Client: A phenylalanine sits one residue from the end of my target, a DUF374 domain-containing protein from Candidatus Tectomicrobia. How does my nanobody meet it?

The target is: MKRLSVRVAIRLAAWLLQVLFWTLRPVYIQEPVLRHLLDRQLPFIAAFWHGRLLYPLRLMQIYRQSRVTVLVSRSRDGEWISRIAQRFGVLPTRGSSHRGGGQGLLEMVRRVQEGYIACVTPDGPRGPRYQVQPGVVTLAQKTGAAIVPITYNAKWRKVMRSWDGFVLPLPFSRVVVIYGEPVCVPAQVTADRFRAAQQELEQRLQHMTDLADRFF

The starting nanobody is: QVQLQESGGGLVQAGGSLRLSCAASGNISSFNIIGWYRQAPGKERELVASIYGGGGTNYADSVKGRFTISRDNAKNTVYLQMNSLKPEDTAVYYCAALRVSGGTVVVSLAGYYEYWGQGTQVTVSS

Predicted structure:
Amino acid sequence: MKRLSVRVAIRLAAWLLQVLFWTLRPVYIQEPVLRHLLDRQLPFIAAFWHGRLLYPLRLMQIYRQSRVTVLVSRSRDGEWISRIAQRFGVLPTRGSSHRGGGQGLLEMVRRVQEGYIACVTPDGPRGPRYQVQPGVVTLAQKTGAAIVPITYNAKWRKVMRSWDGFVLPLPFSRVVVIYGEPVCVPAQVTADRFRAAQQELEQRLQHMTDLADRFF
Amino acid sequence: QVQLQESGGGLVQAGGSLRLSCAASGNISSFNIIGWYRQAPGKERELVASIYGGGGTNYADSVKGRFTISRDNAKNTVYLQMNSLKPEDTAVYYCAALRVSGGTVVVSLAGYYEYWGQGTQVTVSS
Repeated sequence: MKRLSVRVAIRLAAWLLQVLFWTLRPVYIQEPVLRHLLDRQLPFIAAFWHGRLLYPLRLMQIYRQSRVTVLVSRSRDGEWISRIAQRFGVLPTRGSSHRGGGQGLLEMVRRVQEGYIACVTPDGPRGPRYQVQPGVVTLAQKTGAAIVPITYNAKWRKVMRSWDGFVLPLPFSRVVVIYGEPVCVPAQVTADRFRAAQQELEQRLQHMTDLADRFF
Repeated sequence: QVQLQESGGGLVQAGGSLRLSCAASGNISSFNIIGWYRQAPGKERELVASIYGGGGTNYADSVKGRFTISRDNAKNTVYLQMNSLKPEDTAVYYCAALRVSGGTVVVSLAGYYEYWGQGTQVTVSS
């Protein structure tokens, strides 16, 4: 049951976030990879750490992408994230995929097949921080979509004490956004190659995030 | 207006060491990225190592553990220490730098860098 005060809080939060986004000044590292995919309207999976998910929301506005979906848990925090994301034009796909084969993952496969860009936080919803869980690799395998690693940091920021180390940029900060080389997963893959892709994505995201943290 | 000057190249036996220097005419702290690239005959230019303004370093897999990039702010110079050199490391080595001052900037490993040095030859004999 929704209360009027909750609706007002979500609207206010979305508005404050939009104002924050307008003040931020991005720098893109290796952006042509992403722009190439967007220009050719190729489906892909945007993968970023749970603690680095805020600025990717702004990126979808900048690239004017309206067919974007995100897997969101059915927790209270997931409900808040889902409702804020909807105000930014992102379609939440609900349900947890705690084993990579759950109903949320199947729905994400369908959305990607319909042409949606899938946004996945490979270390979420419960971490551990900066460890890639297999669900994102399964999604790539089942859809044929490339996984594009993305991370960011801000020169001026607040890092929350949460399990994910959520990064909140301060107003007017410069922001560095790093895009990694895509990871592709064949439809037919051995367990060893599946794990190799998982480890490659993890190492790439970890390294990119370290670089973002040391950019300024 | 910024000029980059490489030095320290030369001929060395396999297993040996060289230290390349990249002296900048401007303040190196104004660059967000300074990197070393190399190009062997008949091959594409490739990133060797880069250093960010905040101290982050990135290395090509082929040189990890053998090469170290560093900077000396007092001398306005970036260094590439190359140890355990192999014949495969033979190439012309270039210093490149990028200042991020505003707008959208795209940086690739193949380099849309604002400033490039003239290159220094490194030759590793077997």

Consultant: Numbering each chain sequentially, that is target Phe215, which lies against binder Asn32, Ile33 and Tyr52. CDR2 also hydrogen-bonds to the backbone there, while CDR3 runs along the target's Val27 to Pro32 stretch. Structures and outcomes here are computed, with each effect judged from a model's assessment of the interface and nothing measured in a lab.

Client: What do Val107Leu and Tyr112Thr do?

Consultant: Binder Val107 packs against target Ile29 and bonds to the Gln30 backbone; Tyr112 has no lasting contact. The pair is predicted to boost binding greatly and becomes the parent, the design to beat. Leu107 covers both Ile29 and Gln30, while Thr112 stays clear. Binder Thr104 leaves target Tyr28, but Gly103 and Val105 gain backbone bonds to Tyr28 and Gln30 respectively, and Val105 reaches Ile29. The longer leucine may seat CDR3 better, though Thr112 could contribute.

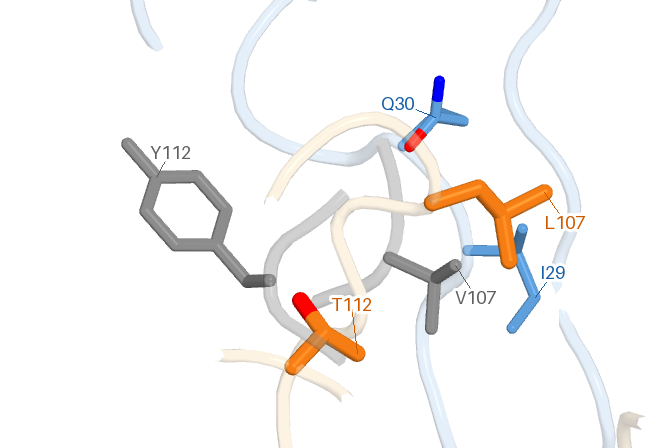
Val107Leu and Tyr112Thr with target Ile29 and Gln30, showing old side chains in gray, new ones in orange and target residues in blue. Here and below, any dashes link polar atoms that lie close in one sampled model; the text follows the consensus of the predictions, so the two can differ.

Client: And Gly55Asn with Asn58His?

Consultant: Binder Gly55 bonds backbone to backbone with target Arg214; Asn58 hydrogen-bonds to His207 and rests on Leu211. This variant is computed to be highly unfavorable, so the parent stays. No reliable complex emerges. Glycine permits backbone angles other residues resist, so CDR2 may lose its shape, but the histidine could also interfere.

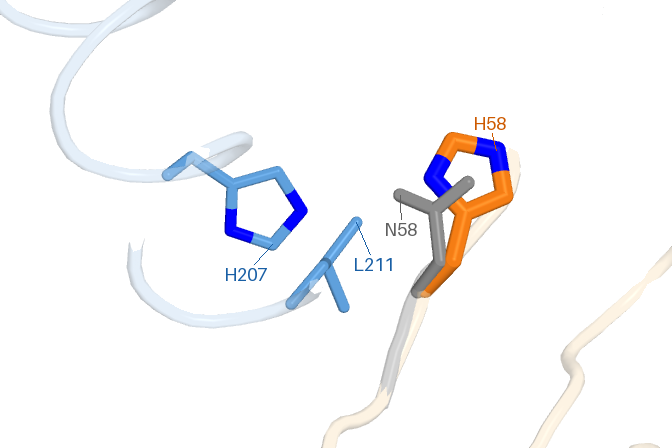
Asn58His near target His207 and Leu211, overlaid on the parent's pose.

Client: How about Asn32Ser and Val105Thr?

Consultant: Binder Asn32 leans on target Phe215; Val105 packs against Ile29 and pairs with the Tyr28 and Gln30 backbone. The substitutions are predicted to diminish binding and are dropped. Ser32 only grazes Phe215, and Thr105 keeps just the Tyr28 bond. Binder Leu107 also loses Gln30, and Asn58 its packing on Leu211. A shorter side chain at one site and a more polar one at the other probably loosen the fit.

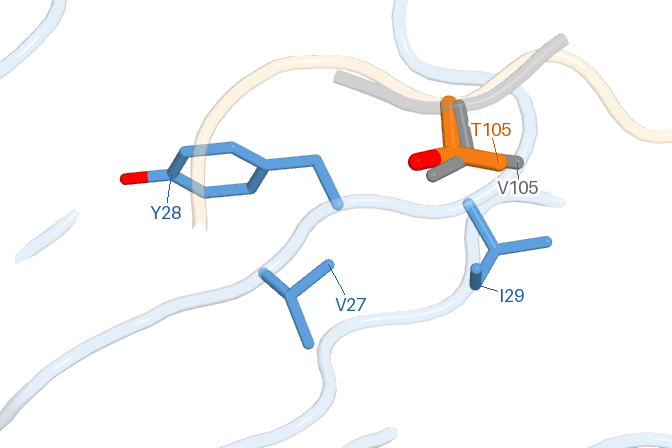
Val105Thr beside target Val27, Tyr28 and Ile29.

Client: What about Gly54Asn and Asn58Leu?

Consultant: Binder Gly54 bonds to the backbone of target Arg214 and Phe215, and Asn58 contacts His207 and Leu211. The combination is computed to be very unfavorable and is set aside. The model cannot place the nanobody with confidence. Leucine's side chain cannot hydrogen-bond to His207, and asparagine may crowd the turn at 54.

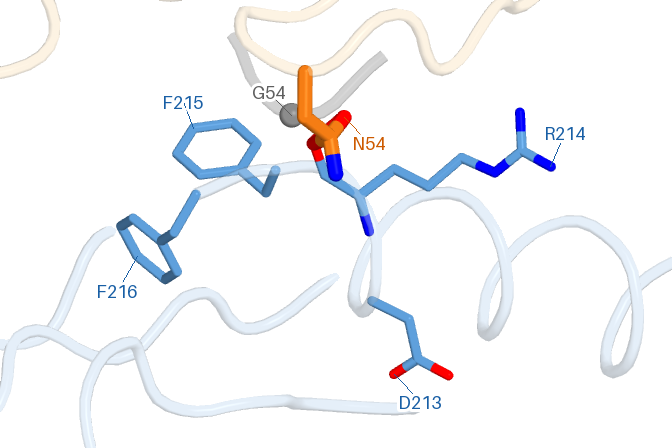
Gly54Asn beside target Asp213, Arg214, Phe215 and Phe216.

Client: Suppose we take Tyr52Glu and Gly54Asp?

Consultant: Binder Tyr52 covers target Leu211 and Phe215, beside Gly54's backbone bonds. These substitutions are predicted to diminish binding sharply, leaving the parent unchanged. No dependable pose remains. Despite target Arg214 nearby, acids probably suit this spot poorly, since burying charge against hydrophobic side chains is costly.

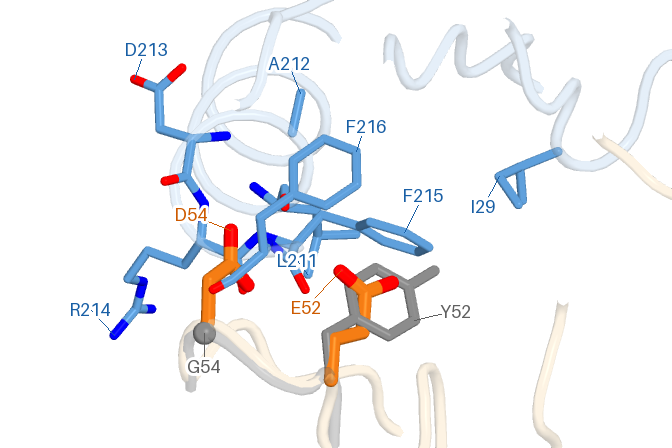
Tyr52Glu and Gly54Asp near target Ile29 and Leu211 through Phe216, overlaid on the parent's pose.

Client: And Tyr52Phe with Gly53Arg?

Consultant: Binder Tyr52 sits on target Leu211 and Phe215, and Gly53 bonds to the Phe215 backbone. This pair is computed to be favorable, making it the new parent. Phe52 keeps both partners and adds Arg214. Arg53 trades the backbone bond for packing on target Phe216, while binder Asn58 slips from Leu211. Dropping the hydroxyl may suit the greasy patch, and arginine can lie across an aromatic ring; either could explain the gain.

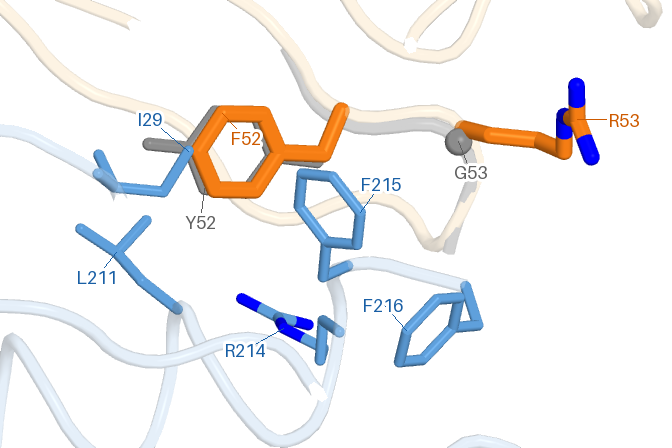
Tyr52Phe and Gly53Arg with target Ile29, Leu211, Arg214, Phe215 and Phe216.

Client: What happens with Gly56Gln and Gly102Met?

Consultant: Binder Gly56 bonds to the target's Arg214 backbone; Gly102 only brushes Pro26, Val27 and Arg174. A steep loss of binding is predicted, so neither is kept. With no trustworthy pose, I can only suggest that long side chains disturb one or both loops.

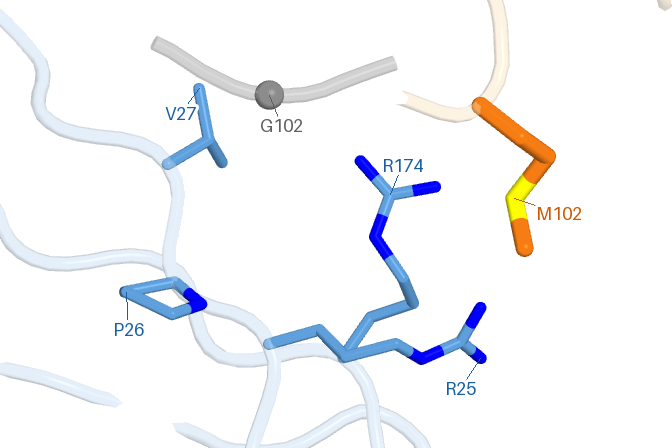
Gly102Met near target Arg25, Pro26, Val27 and Arg174, overlaid on the parent's pose.

Client: And Gly56Arg with Val106Leu?

Consultant: Alongside Gly56's bond to target Arg214, binder Val106 rests on target Pro32. The variant is computed to be strongly unfavorable, and the parent stands. Its placement is uncertain. Losing Gly56 is the feature shared with the previous variant, though Leu106 might also fit Pro32 badly.

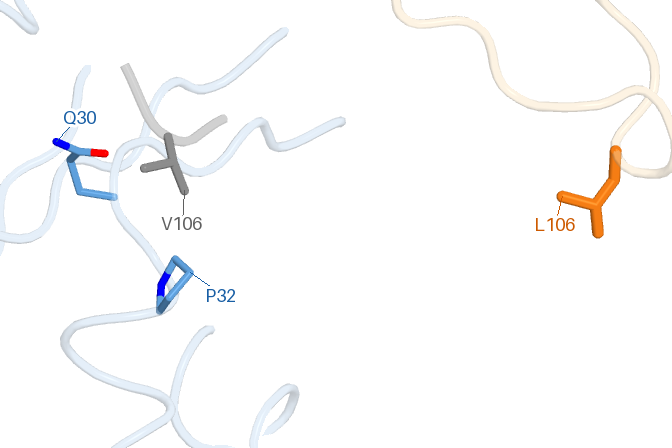
Val106Leu near target Gln30 and Pro32, overlaid on the parent's pose.

Client: How do Arg53Gly and Thr112Phe fare?

Consultant: Binder Arg53 lies against target Phe216, and Thr112 makes no steady contact. Together the substitutions are predicted to diminish binding substantially and are discarded. Gly53 regains its Phe215 backbone bond but gives up Phe216, and binder Phe52 loses Arg214. That suggests arginine's packing is useful. Phe112 stays off the target, so contacts cannot explain any part it plays.

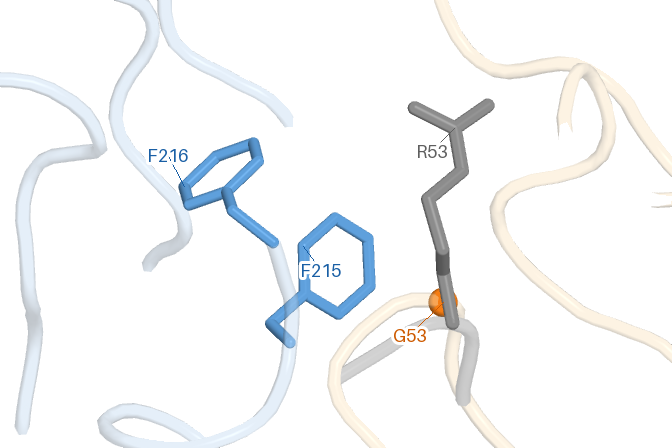
Arg53Gly beside target Phe215 and Phe216.

Client: What of Gly54Ser and Gly56Ala?

Consultant: Both binder glycines bond to the target's Arg214 backbone, and Gly54 also to Phe215. The result is computed to be highly unfavorable, so the parent remains. Even these small side chains leave no convincing pose. Only these glycines change, so the turn apparently needs at least one of them for its shape or close approach.

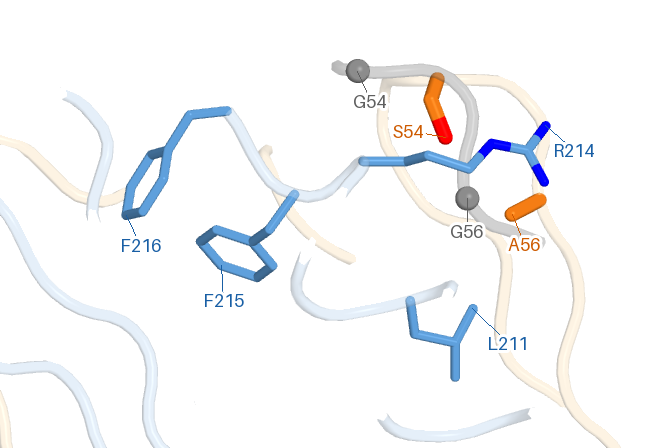
Gly54Ser and Gly56Ala with target Leu211, Arg214, Phe215 and Phe216.

Client: And Phe52Trp with Thr57Glu?

Consultant: Binder Phe52 packs against target Leu211, Arg214 and Phe215; Thr57 skims His207 and Leu211. This pair is predicted to diminish binding greatly and goes no further. Trp52 exchanges Arg214 for Ile29 and Ile178, Glu57 makes a backbone-mediated bond with His207, and binder Val100 reaches Phe215. However, Gly54 loses its Phe215 bond, and Gly55 and Gly56 their Arg214 backbone pairing. The larger ring may pry the turn away, outweighing the added packing.

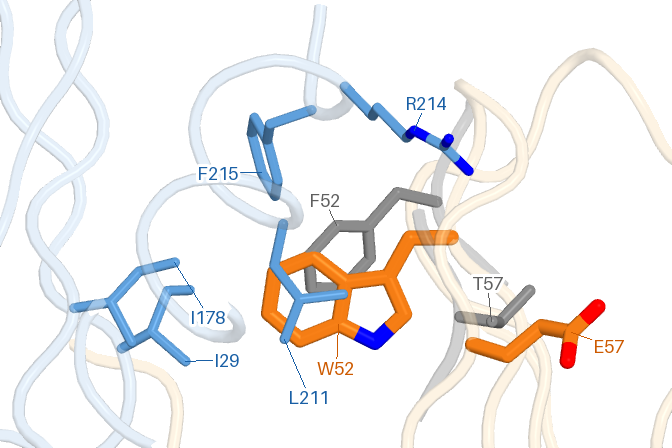
Phe52Trp and Thr57Glu with target Ile29, Ile178, Leu211, Arg214 and Phe215.

Client: What about Ser29Phe, Asn58Asp, Ser101Thr and Gly111Ser?

Consultant: In this parent, binder Asn58 only grazes target His207 and Leu211, and Ser101 grazes Arg174; binder Ser29 and Gly111 have no stable contacts. The set is predicted to boost binding and becomes the parent. Asp58 restores the His207 hydrogen bond and Leu211 packing, although binder Phe52 loses Arg214. The other three new residues make no lasting contact. A carboxylate is a good partner for histidine, so Asp58 is the likeliest contributor, but it is not isolated.

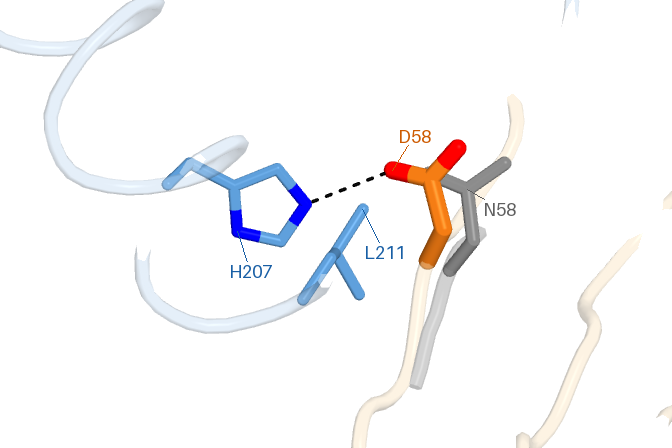
Asn58Asp beside target His207 and Leu211.

Client: And Gly56Ala with Gly103Leu?

Consultant: Binder Gly56 and Gly103 bond to the target backbone at Arg214 and Tyr28, respectively. The variant is computed to be very unfavorable and is not carried forward. Leu103 keeps its bond. Ala56 packs against Leu211 and Arg214 but loses its own bond, and the Gly54–Phe215 and Gly55–Arg214 backbone pairings go too. The disruption centers on CDR2, suggesting that even a methyl group displaces the turn.

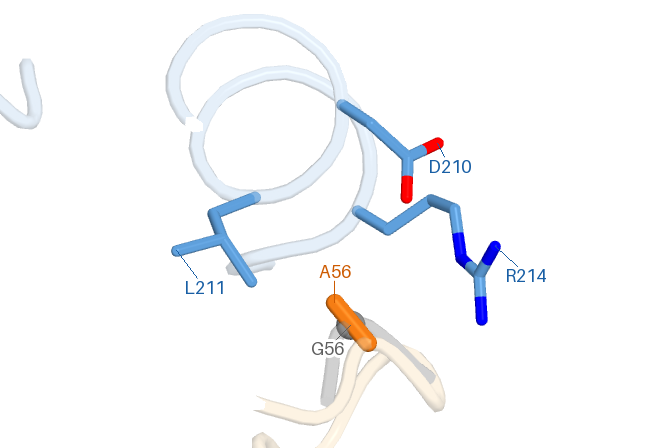
Gly56Ala beside target Asp210, Leu211 and Arg214.

Client: What do Gly54Phe, Gly55Met, Gly102Ile and Ser108Asn do?

Consultant: Binder Gly54 and Gly55 bond to target Arg214, and Gly54 also to Phe215. Gly102 brushes target Pro26 and Val27, and Ser108 brushes Gln30. The four are predicted to diminish binding severely, so the parent holds. No credible pose is found. Bulk in the CDR2 turn is a plausible cause, though the CDR3 substitutions may add to it.

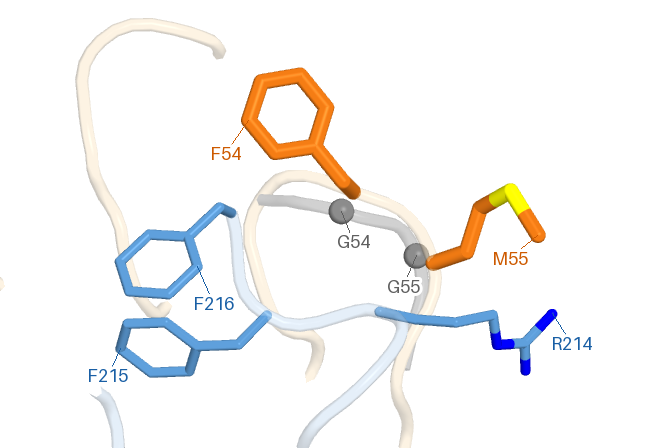
Gly54Phe and Gly55Met near target Arg214, Phe215 and Phe216, overlaid on the parent's pose.

Client: Which design comes out best overall?

Consultant: The one carrying Ser29Phe, Tyr52Phe, Gly53Arg, Asn58Asp, Ser101Thr, Val107Leu, Gly111Ser and Tyr112Thr. It has a confidently modelled interface and is predicted to bind far better than the start.

Its sequence is: QVQLQESGGGLVQAGGSLRLSCAASGNIFSFNIIGWYRQAPGKERELVASIFRGGGTDYADSVKGRFTISRDNAKNTVYLQMNSLKPEDTAVYYCAALRVTGGTVVLSLASTYEYWGQGTQVTVSS

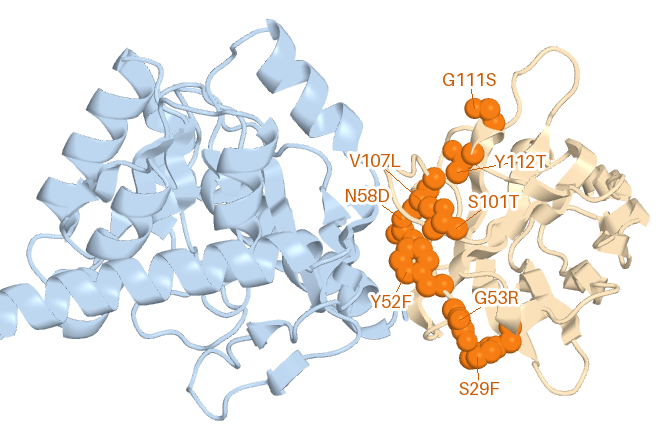
The final complex, with the target pale blue, the binder pale orange and side chains that differ from the start as orange spheres.

Client: So what does this target want from a binder?

Consultant: The predictions favor backbone pairing in two places, supported by hydrophobic packing. In CDR2, Gly54, Gly55 and Gly56 hold the target backbone at Arg214 and Phe215. Binder Ile33 and Phe52 cover Phe215, with Phe52 also on Leu211, and Asp58 offers His207 a hydrogen-bond partner. Arginine appears preferable to glycine at 53, although its Phe216 packing is not among the final design's firm contacts.

In CDR3, Gly103 and Val105 pair with the target's Tyr28 to Gln30 backbone. Nonpolar side chains suit this side: binder Val100 on Val27, Val105 and Leu107 on Ile29, and Val106 on Pro32.

Above all, the predictions argue against side chains at binder positions 54 to 56, since every variant adding one is computed to be strongly unfavorable. More tentatively, because substitutions always come in groups, avoid charge or extra bulk at 52, a shorter residue at 32 and a polar one at 105.